# Minibinder design against a methylated-DNA-[protein]-cysteine S-methyltransferase domain

The target is a methylated-DNA-[protein]-cysteine S-methyltransferase DNA binding domain-containing protein from Myxococcota.

Target sequence: MTPLAHEIYRQLLRHIRANKHSITYAELAAAVSKKLPTHQRSTTFHAALGEVTAACRAAELPCLPAIVWSAAAHRPSSGYYSIAHPRARTEKSQLEAWEREHASVVRDTARFPPTL

Starting binder: SERRERLAAALAALQVFADTGDPAAYREFFALIDDSSDEPQTEAQNAVRERLRGASNEERRRALREAIRRLRRGEISLDDVISVALVVADAQFQ

This is the structural model for those sequences.
Amino acid sequence: MTPLAHEIYRQLLRHIRANKHSITYAELAAAVSKKLPTHQRSTTFHAALGEVTAACRAAELPCLPAIVWSAAAHRPSSGYYSIAHPRARTEKSQLEAWEREHASVVRDTARFPPTL
Amino acid sequence: SERRERLAAALAALQVFADTGDPAAYREFFALIDDSSDEPQTEAQNAVRERLRGASNEERRRALREAIRRLRRGEISLDDVISVALVVADAQFQ
């Protein structure tokens, strides 16, 4: 993973270990920016978040980025679904897949290693 | 108006980023424009990235300075400048 993706993972893990089970794209980008300046509208930021999703899948872990959502849309971005749930093509199936993945992240918090 | 003054202050901060590479000035720009959007404008950013393919950090910041000038002259939109700023910052900080 790129340095940006590593910092995103670190911030997300820190977040769930503090019993905080959701974070917006803007809040995540702000937290990451203390070390690696970025912004929630950046395509590089979203691509790096996608690297974390893919790395979780490759490690047979729940997709930690399931805790990240748009405050405006009340859901993860399309980029999340394309990696985490590519066969979920309707709004209903996407919501159900996301809810299951989010629950798995919360349930399995202790399984996430310090680094991927 | 107050909106015009906020925009002028935002562009002054963006100018500082374009001149110095200072990440604090970059963050101040976004704070002043109060942009809550988190949807990436992928097509616009990709177009800027392609136009700046192979550019140095200095060349990218020069392009941002030109975008700011064009915005002040009314030739392009604030969203156009934001797309350039995002690409320039990503290339510099990542």

All structures and binding effects here are computed estimates, untested by experiment.

## The loop between binder helices 2 and 3

The first mutant carries the binder mutations D38Y and Q41R, and its predicted affinity decreases. Binder D38 hydrogen-bonds to target S70 and makes a backbone hydrogen bond with H46. Tyrosine loses both, reaching toward target A73 and S77. The new arginine sits near target R41, where like charges may repel. The starting binder remains the parent sequence.

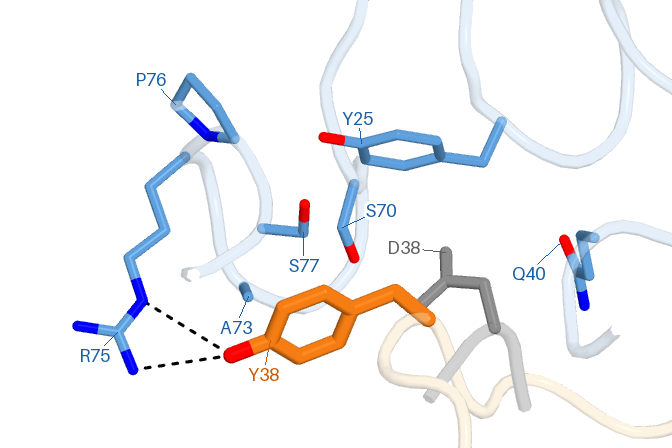
D38Y beside target Y25, S70, A73 and S77, with the old side chain gray, the new one orange and target residues blue. Only one of the repeated predictions is pictured each time, with dashes for its possible hydrogen bonds; the description keeps to bonds found in a majority of the models.

E39L with R49L gives a poorer predicted binder. Position 39 only grazes the target with either side chain. In binder helix 3, however, R49 hydrogen-bonds to target T43, which a leucine side chain cannot do, and this is the likelier cost.

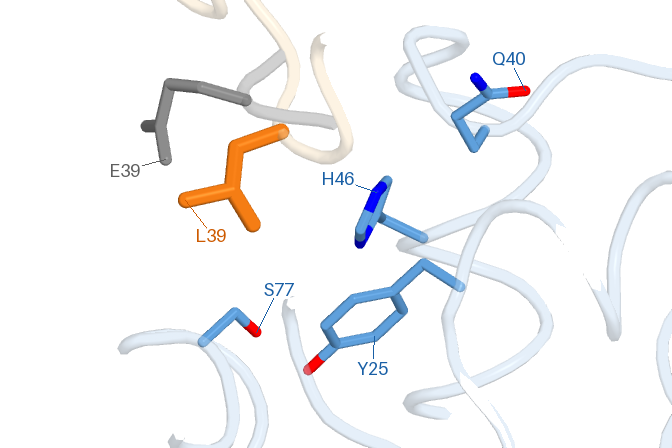
E39L near target Q40, H46 and S77.

Combining D35Y and F93W is predicted to be very damaging. In the parent sequence, D35 forms a salt bridge with target R41 and F93 rests on target P37. Tyrosine removes the charge and tryptophan adds bulk, but the mutant has no reliable placement from which to judge either.

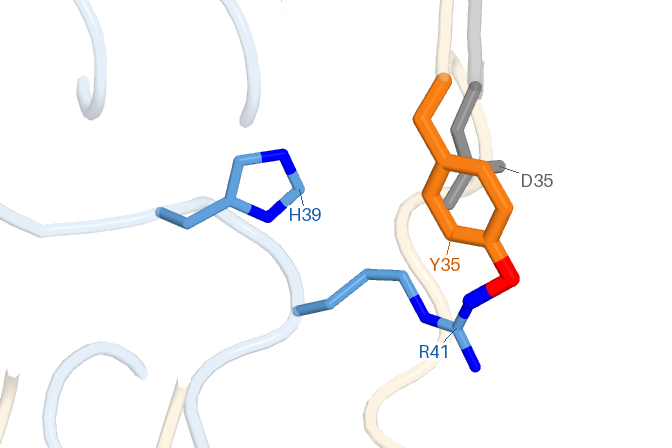
D35Y with target H39 and R41.

## Binder helix 2 and the target's P37–R41 loop

Predicted affinity decreases with F30W and F93W. Binder W30 keeps the contact with target H39 and extends to R41, while W93 still lies on target P37. The larger rings lose no partner, so the contacts leave the decline unexplained.

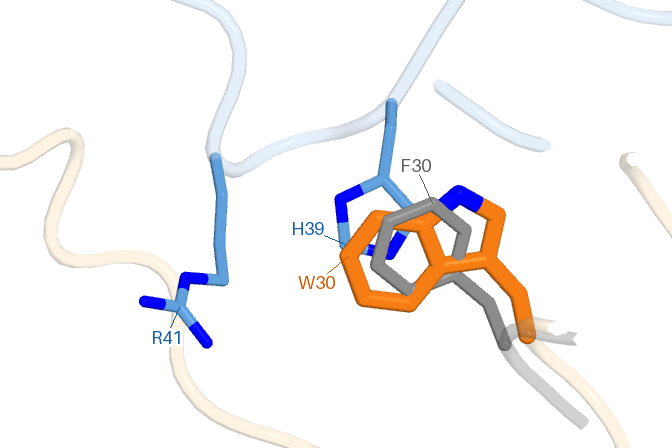
F30W beside target H39 and R41.

Y26F together with S36L is predicted to be helpful. Binder Y26 only brushes target T38 and H39, whereas phenylalanine settles against P37 and T38. Leucine gives loop position 36, previously without a stable contact, a seat on target H39 and R41. Binder R27 gains a hydrogen bond to the backbone of target S33, although the D35 salt bridge and a backbone bond to target Q40 disappear. Better nonpolar packing plausibly outweighs those losses, and both mutations enter the parent sequence.

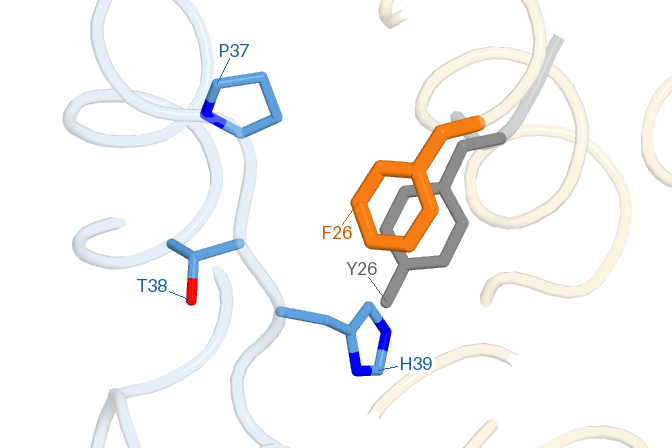
Y26F beside target P37, T38 and H39.

Adding S37P and A85M increases predicted affinity. The serine has little contact, but the binder's new proline lies against target R41 and makes a backbone hydrogen bond to Q40. Binder L36 also bonds to Q40 through its backbone, and R27 now reaches target K34. Proline restricts backbone motion and may hold the loop in a suitable shape. Position 85 stays off the target, though an indirect contribution is possible. Both mutations are carried forward.

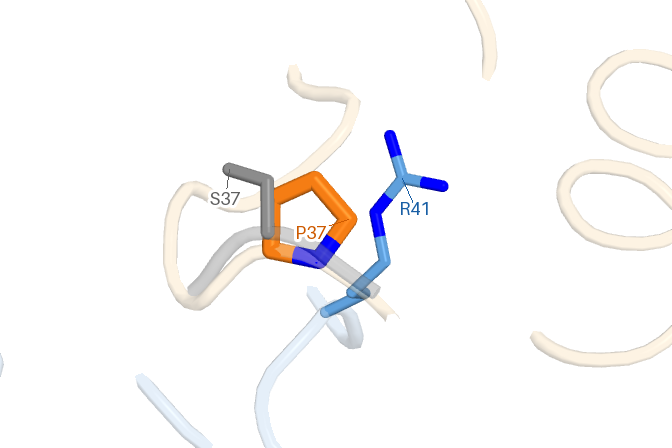
S37P next to target R41.

The F26Y, L86V mutant is a much poorer predicted binder. The restored tyrosine still contacts target P37 and T38, but the shorter valine in helix 5 keeps only S42 and loses R41. Binder residues 36, 37 and 41 lose their backbone bonds to the target, suggesting that these flanking side chains help position the loop.

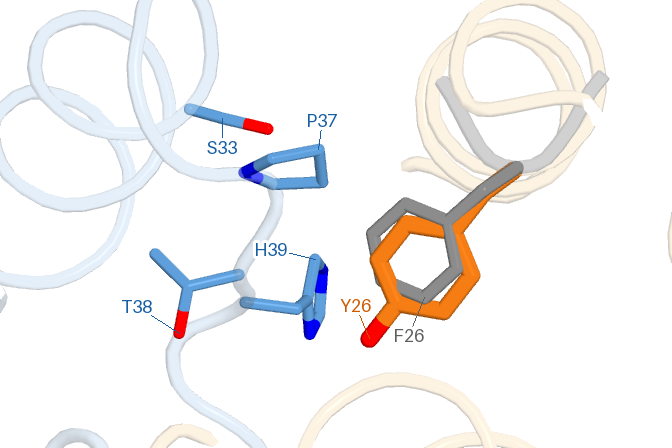
F26Y with target S33, P37, T38 and H39.

R27Q plus F93V sharply lowers predicted affinity. Binder R27 lies along target S33 and K34 and hydrogen-bonds to their backbone, at a helix end where exposed carbonyls typically suit arginine. Glutamine bonds to target A30 instead, and valine touches target L36 and P37. The binder shifts, giving up its loop's bonds to target Q40.

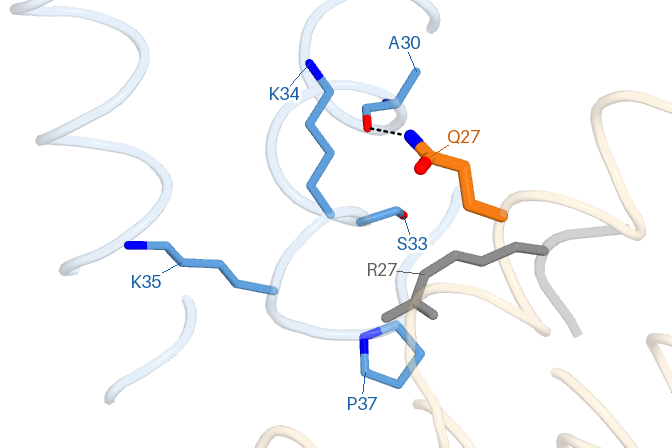
R27Q near target A30, S33 and K34.

R27I and T42D together are predicted to be strongly harmful. Aspartate comes closer to target T43 than threonine does, but the isoleucine side chain cannot hydrogen-bond and only skims target S33 and P37. Both R27 replacements forfeit the grip on the helix end, a possible shared cause.

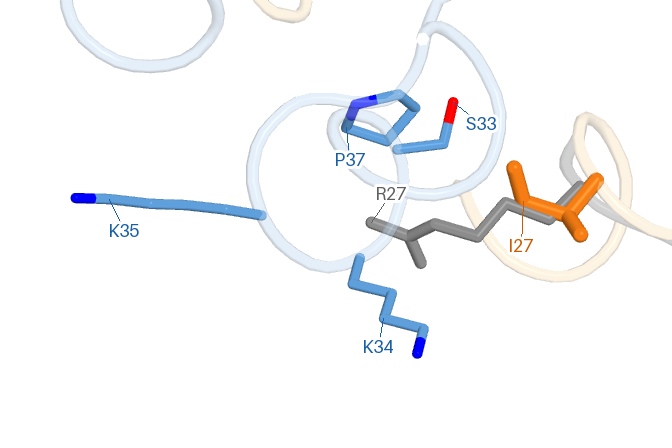
R27I near target S33, K34 and P37.

## Contacts from binder helix 5 and the loop

With D90A and F93W, predicted affinity falls steeply. Binder D90 hydrogen-bonds to target S42 and T44, and alanine has no polar group to replace it. No dependable complex emerges. Since the F30W, F93W mutant still finds a pose, losing the carboxylate is the stronger suspect.

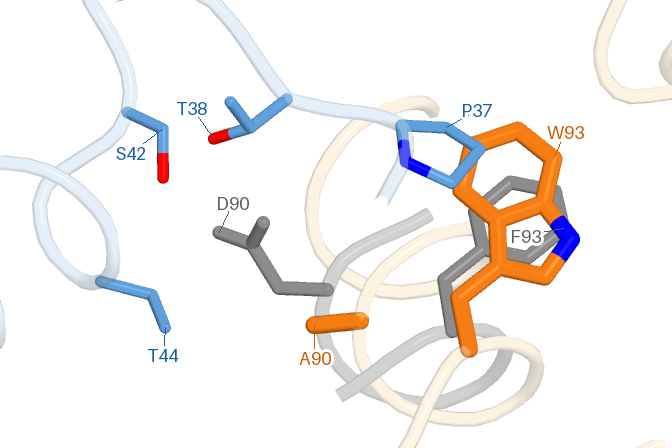
D90A and F93W, overlaid on the parent sequence's pose, with target P37, T38, S42 and T44.

The pair L36T and D38L is predicted to be highly damaging. Threonine, smaller and more polar, loses target H39 and the backbone bond to Q40. Leucine at 38 leaves target Y25, H46 and S70 for A73, R75 and S77, much as tyrosine strays from H46. Binder E39 gains hydrogen bonds to target S78, but these apparently do not compensate, and binder R27 loses bonds as well.

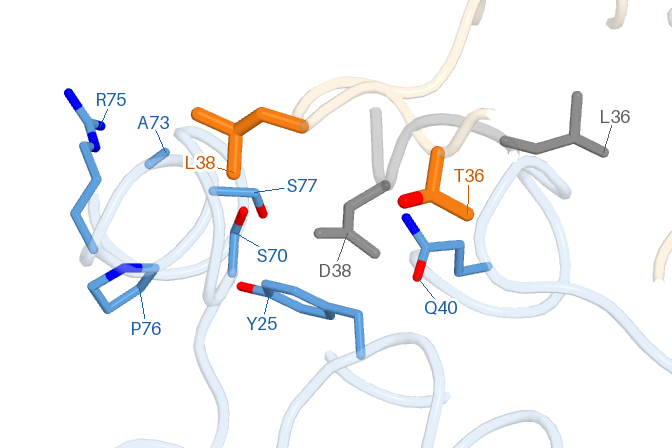
D38L and L36T with target Y25, Q40, S70, A73, R75 and S77.

F26L with L36E yields a far poorer predicted binder. Leucine fails to hold the ring's contacts with target P37 and T38, and charged glutamate abandons H39. Binder D35 regains its salt bridge to target R41, which seems a poor trade for that packing and for the bonds binder R27 loses.

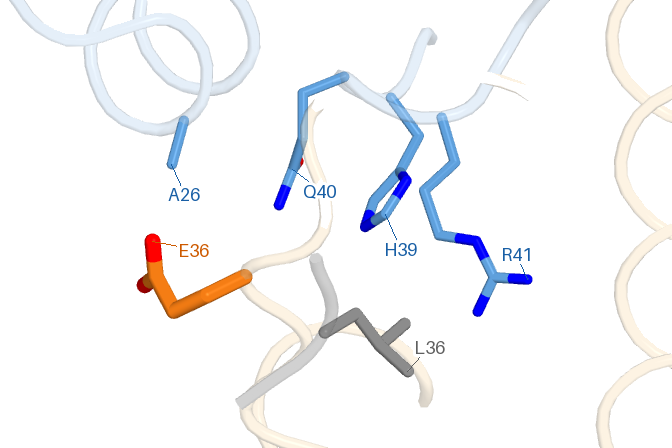
L36E near target A26, H39, Q40 and R41.

A large decrease in predicted affinity follows F26L and D90S, and the binder's position becomes uncertain. Serine can hydrogen-bond, but it is shorter than aspartate and uncharged, so it may not span target S42 and T44. F26L is also suspect, having lost its target contacts in the preceding mutant.

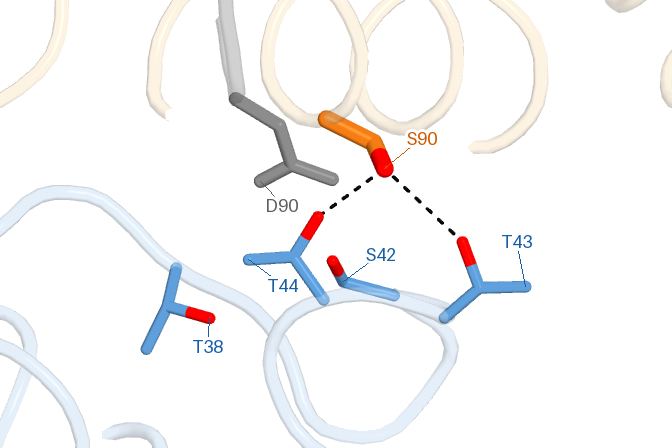
D90S beside target S42, T43 and T44.

## Around target R41, T43 and T44

R49E and D79E are jointly predicted to be harmful. The longer acid at 79 preserves the salt bridge with target R41. Glutamate at 49 loses the hydrogen bond to target T43, as leucine does, and binder residues 37 and 41 lose backbone bonds. Keeping the salt bridge appears insufficient.

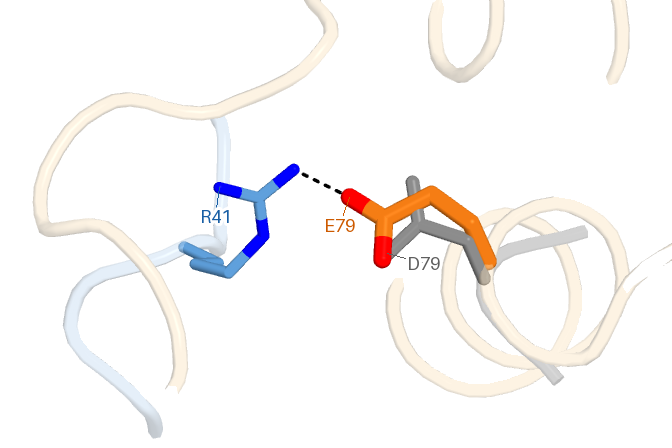
D79E beside target R41.

Predicted affinity drops substantially for P40M with Q41L. Methionine retains proline's contacts with target T43 and H46 and adds R41. Leucine still touches target R41 but lacks the backbone-to-backbone bond that Q41 makes, and binder L36 leaves target H39. Replacing a rigid proline may let the loop rearrange.

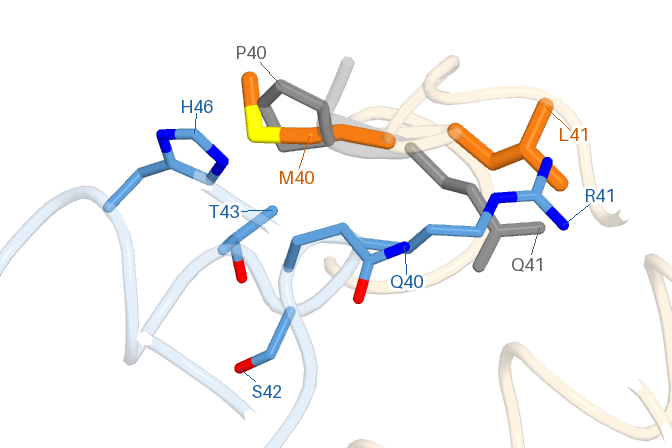
P40M and Q41L with target R41, T43 and H46.

The L36I, Q45H mutant is predicted to bind much more weakly. Binder Q45 hydrogen-bonds to target T43 and to the backbone of R41 and T43, whereas histidine keeps only the first of these interactions. Isoleucine still covers target H39 but loses the backbone bond to Q40, perhaps because branching near the backbone alters the loop.

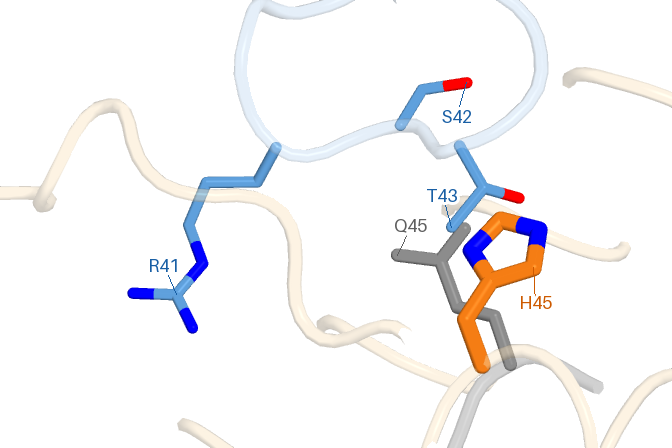
Q45H beside target R41, S42 and T43.

Introducing F30Q and Q94N is predicted to be severely damaging. Glutamine at 30 stays on target H39 and adds hydrogen bonds to S33 and the T38 backbone, while binder R27 loses its own. The shorter asparagine at the binder's C-terminus keeps target T44 but misses L4 and the P37 backbone. The new bonds seem not to repay these losses.

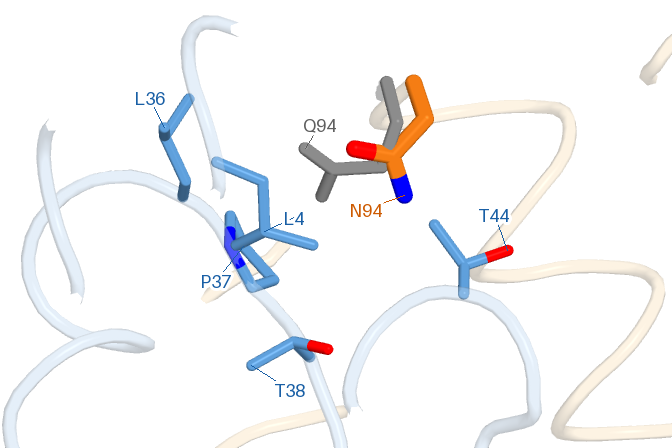
Q94N with target L4, P37 and T44.

F26Y combined with P37E greatly decreases predicted affinity. Tyrosine again keeps the ring's contacts. Despite its complementary charge, glutamate hardly meets target R41, and the backbone bond to Q40 is gone. Binder R27 also releases target K34. Loop shape may matter more than charge here, though the tyrosine could share responsibility.

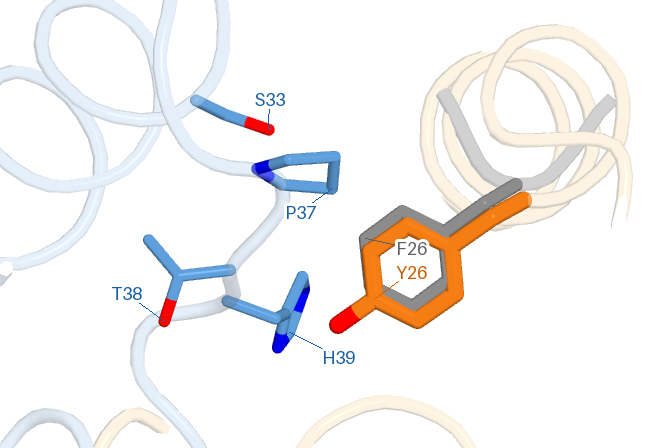
F26Y beside target S33, P37, T38 and H39.

## What the predictions favor

The best design carries Y26F, S36L, S37P and A85M. It is a far better predicted binder than the starting sequence, with a confidently modeled interface.

Final binder: SERRERLAAALAALQVFADTGDPAAFREFFALIDDLPDEPQTEAQNAVRERLRGASNEERRRALREAIRRLRRGEISLDDVISVMLVVADAQFQ

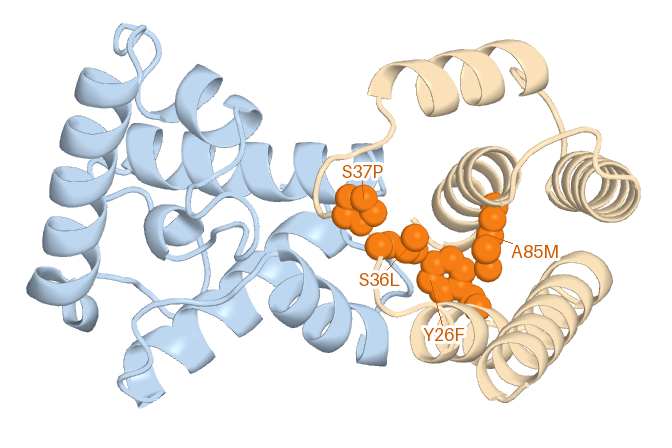
The final complex, with the target pale blue, the binder pale orange and side chains that differ from the start as orange spheres.

Every mutant changes a pair of residues, so single-position preferences are inferences. The predictions favor nonpolar cover for the target's P37–R41 loop: phenylalanines at binder positions 26, 30 and 93, and leucines at 36 and 86. Prolines at binder 37 and 40 suit a loop that bonds through its backbone to target Q40 and R41.

The polar contacts appear to need particular side chains. Binder R27 grips the backbone of target S33 and K34, D38 meets H46 and S70, and Q45 and R49 hold T43. An acid at binder 79 pairs with target R41, D90 bridges S42 and T44, and Q94 reaches L4 and the P37 backbone.

The predictions argue against enlarging the phenylalanines to tryptophan, shortening or neutralizing these polar side chains, and placing positive charge beside target R41. Above all, they discourage trading the binder loop's backbone bonds or the R27 contacts for new interactions elsewhere.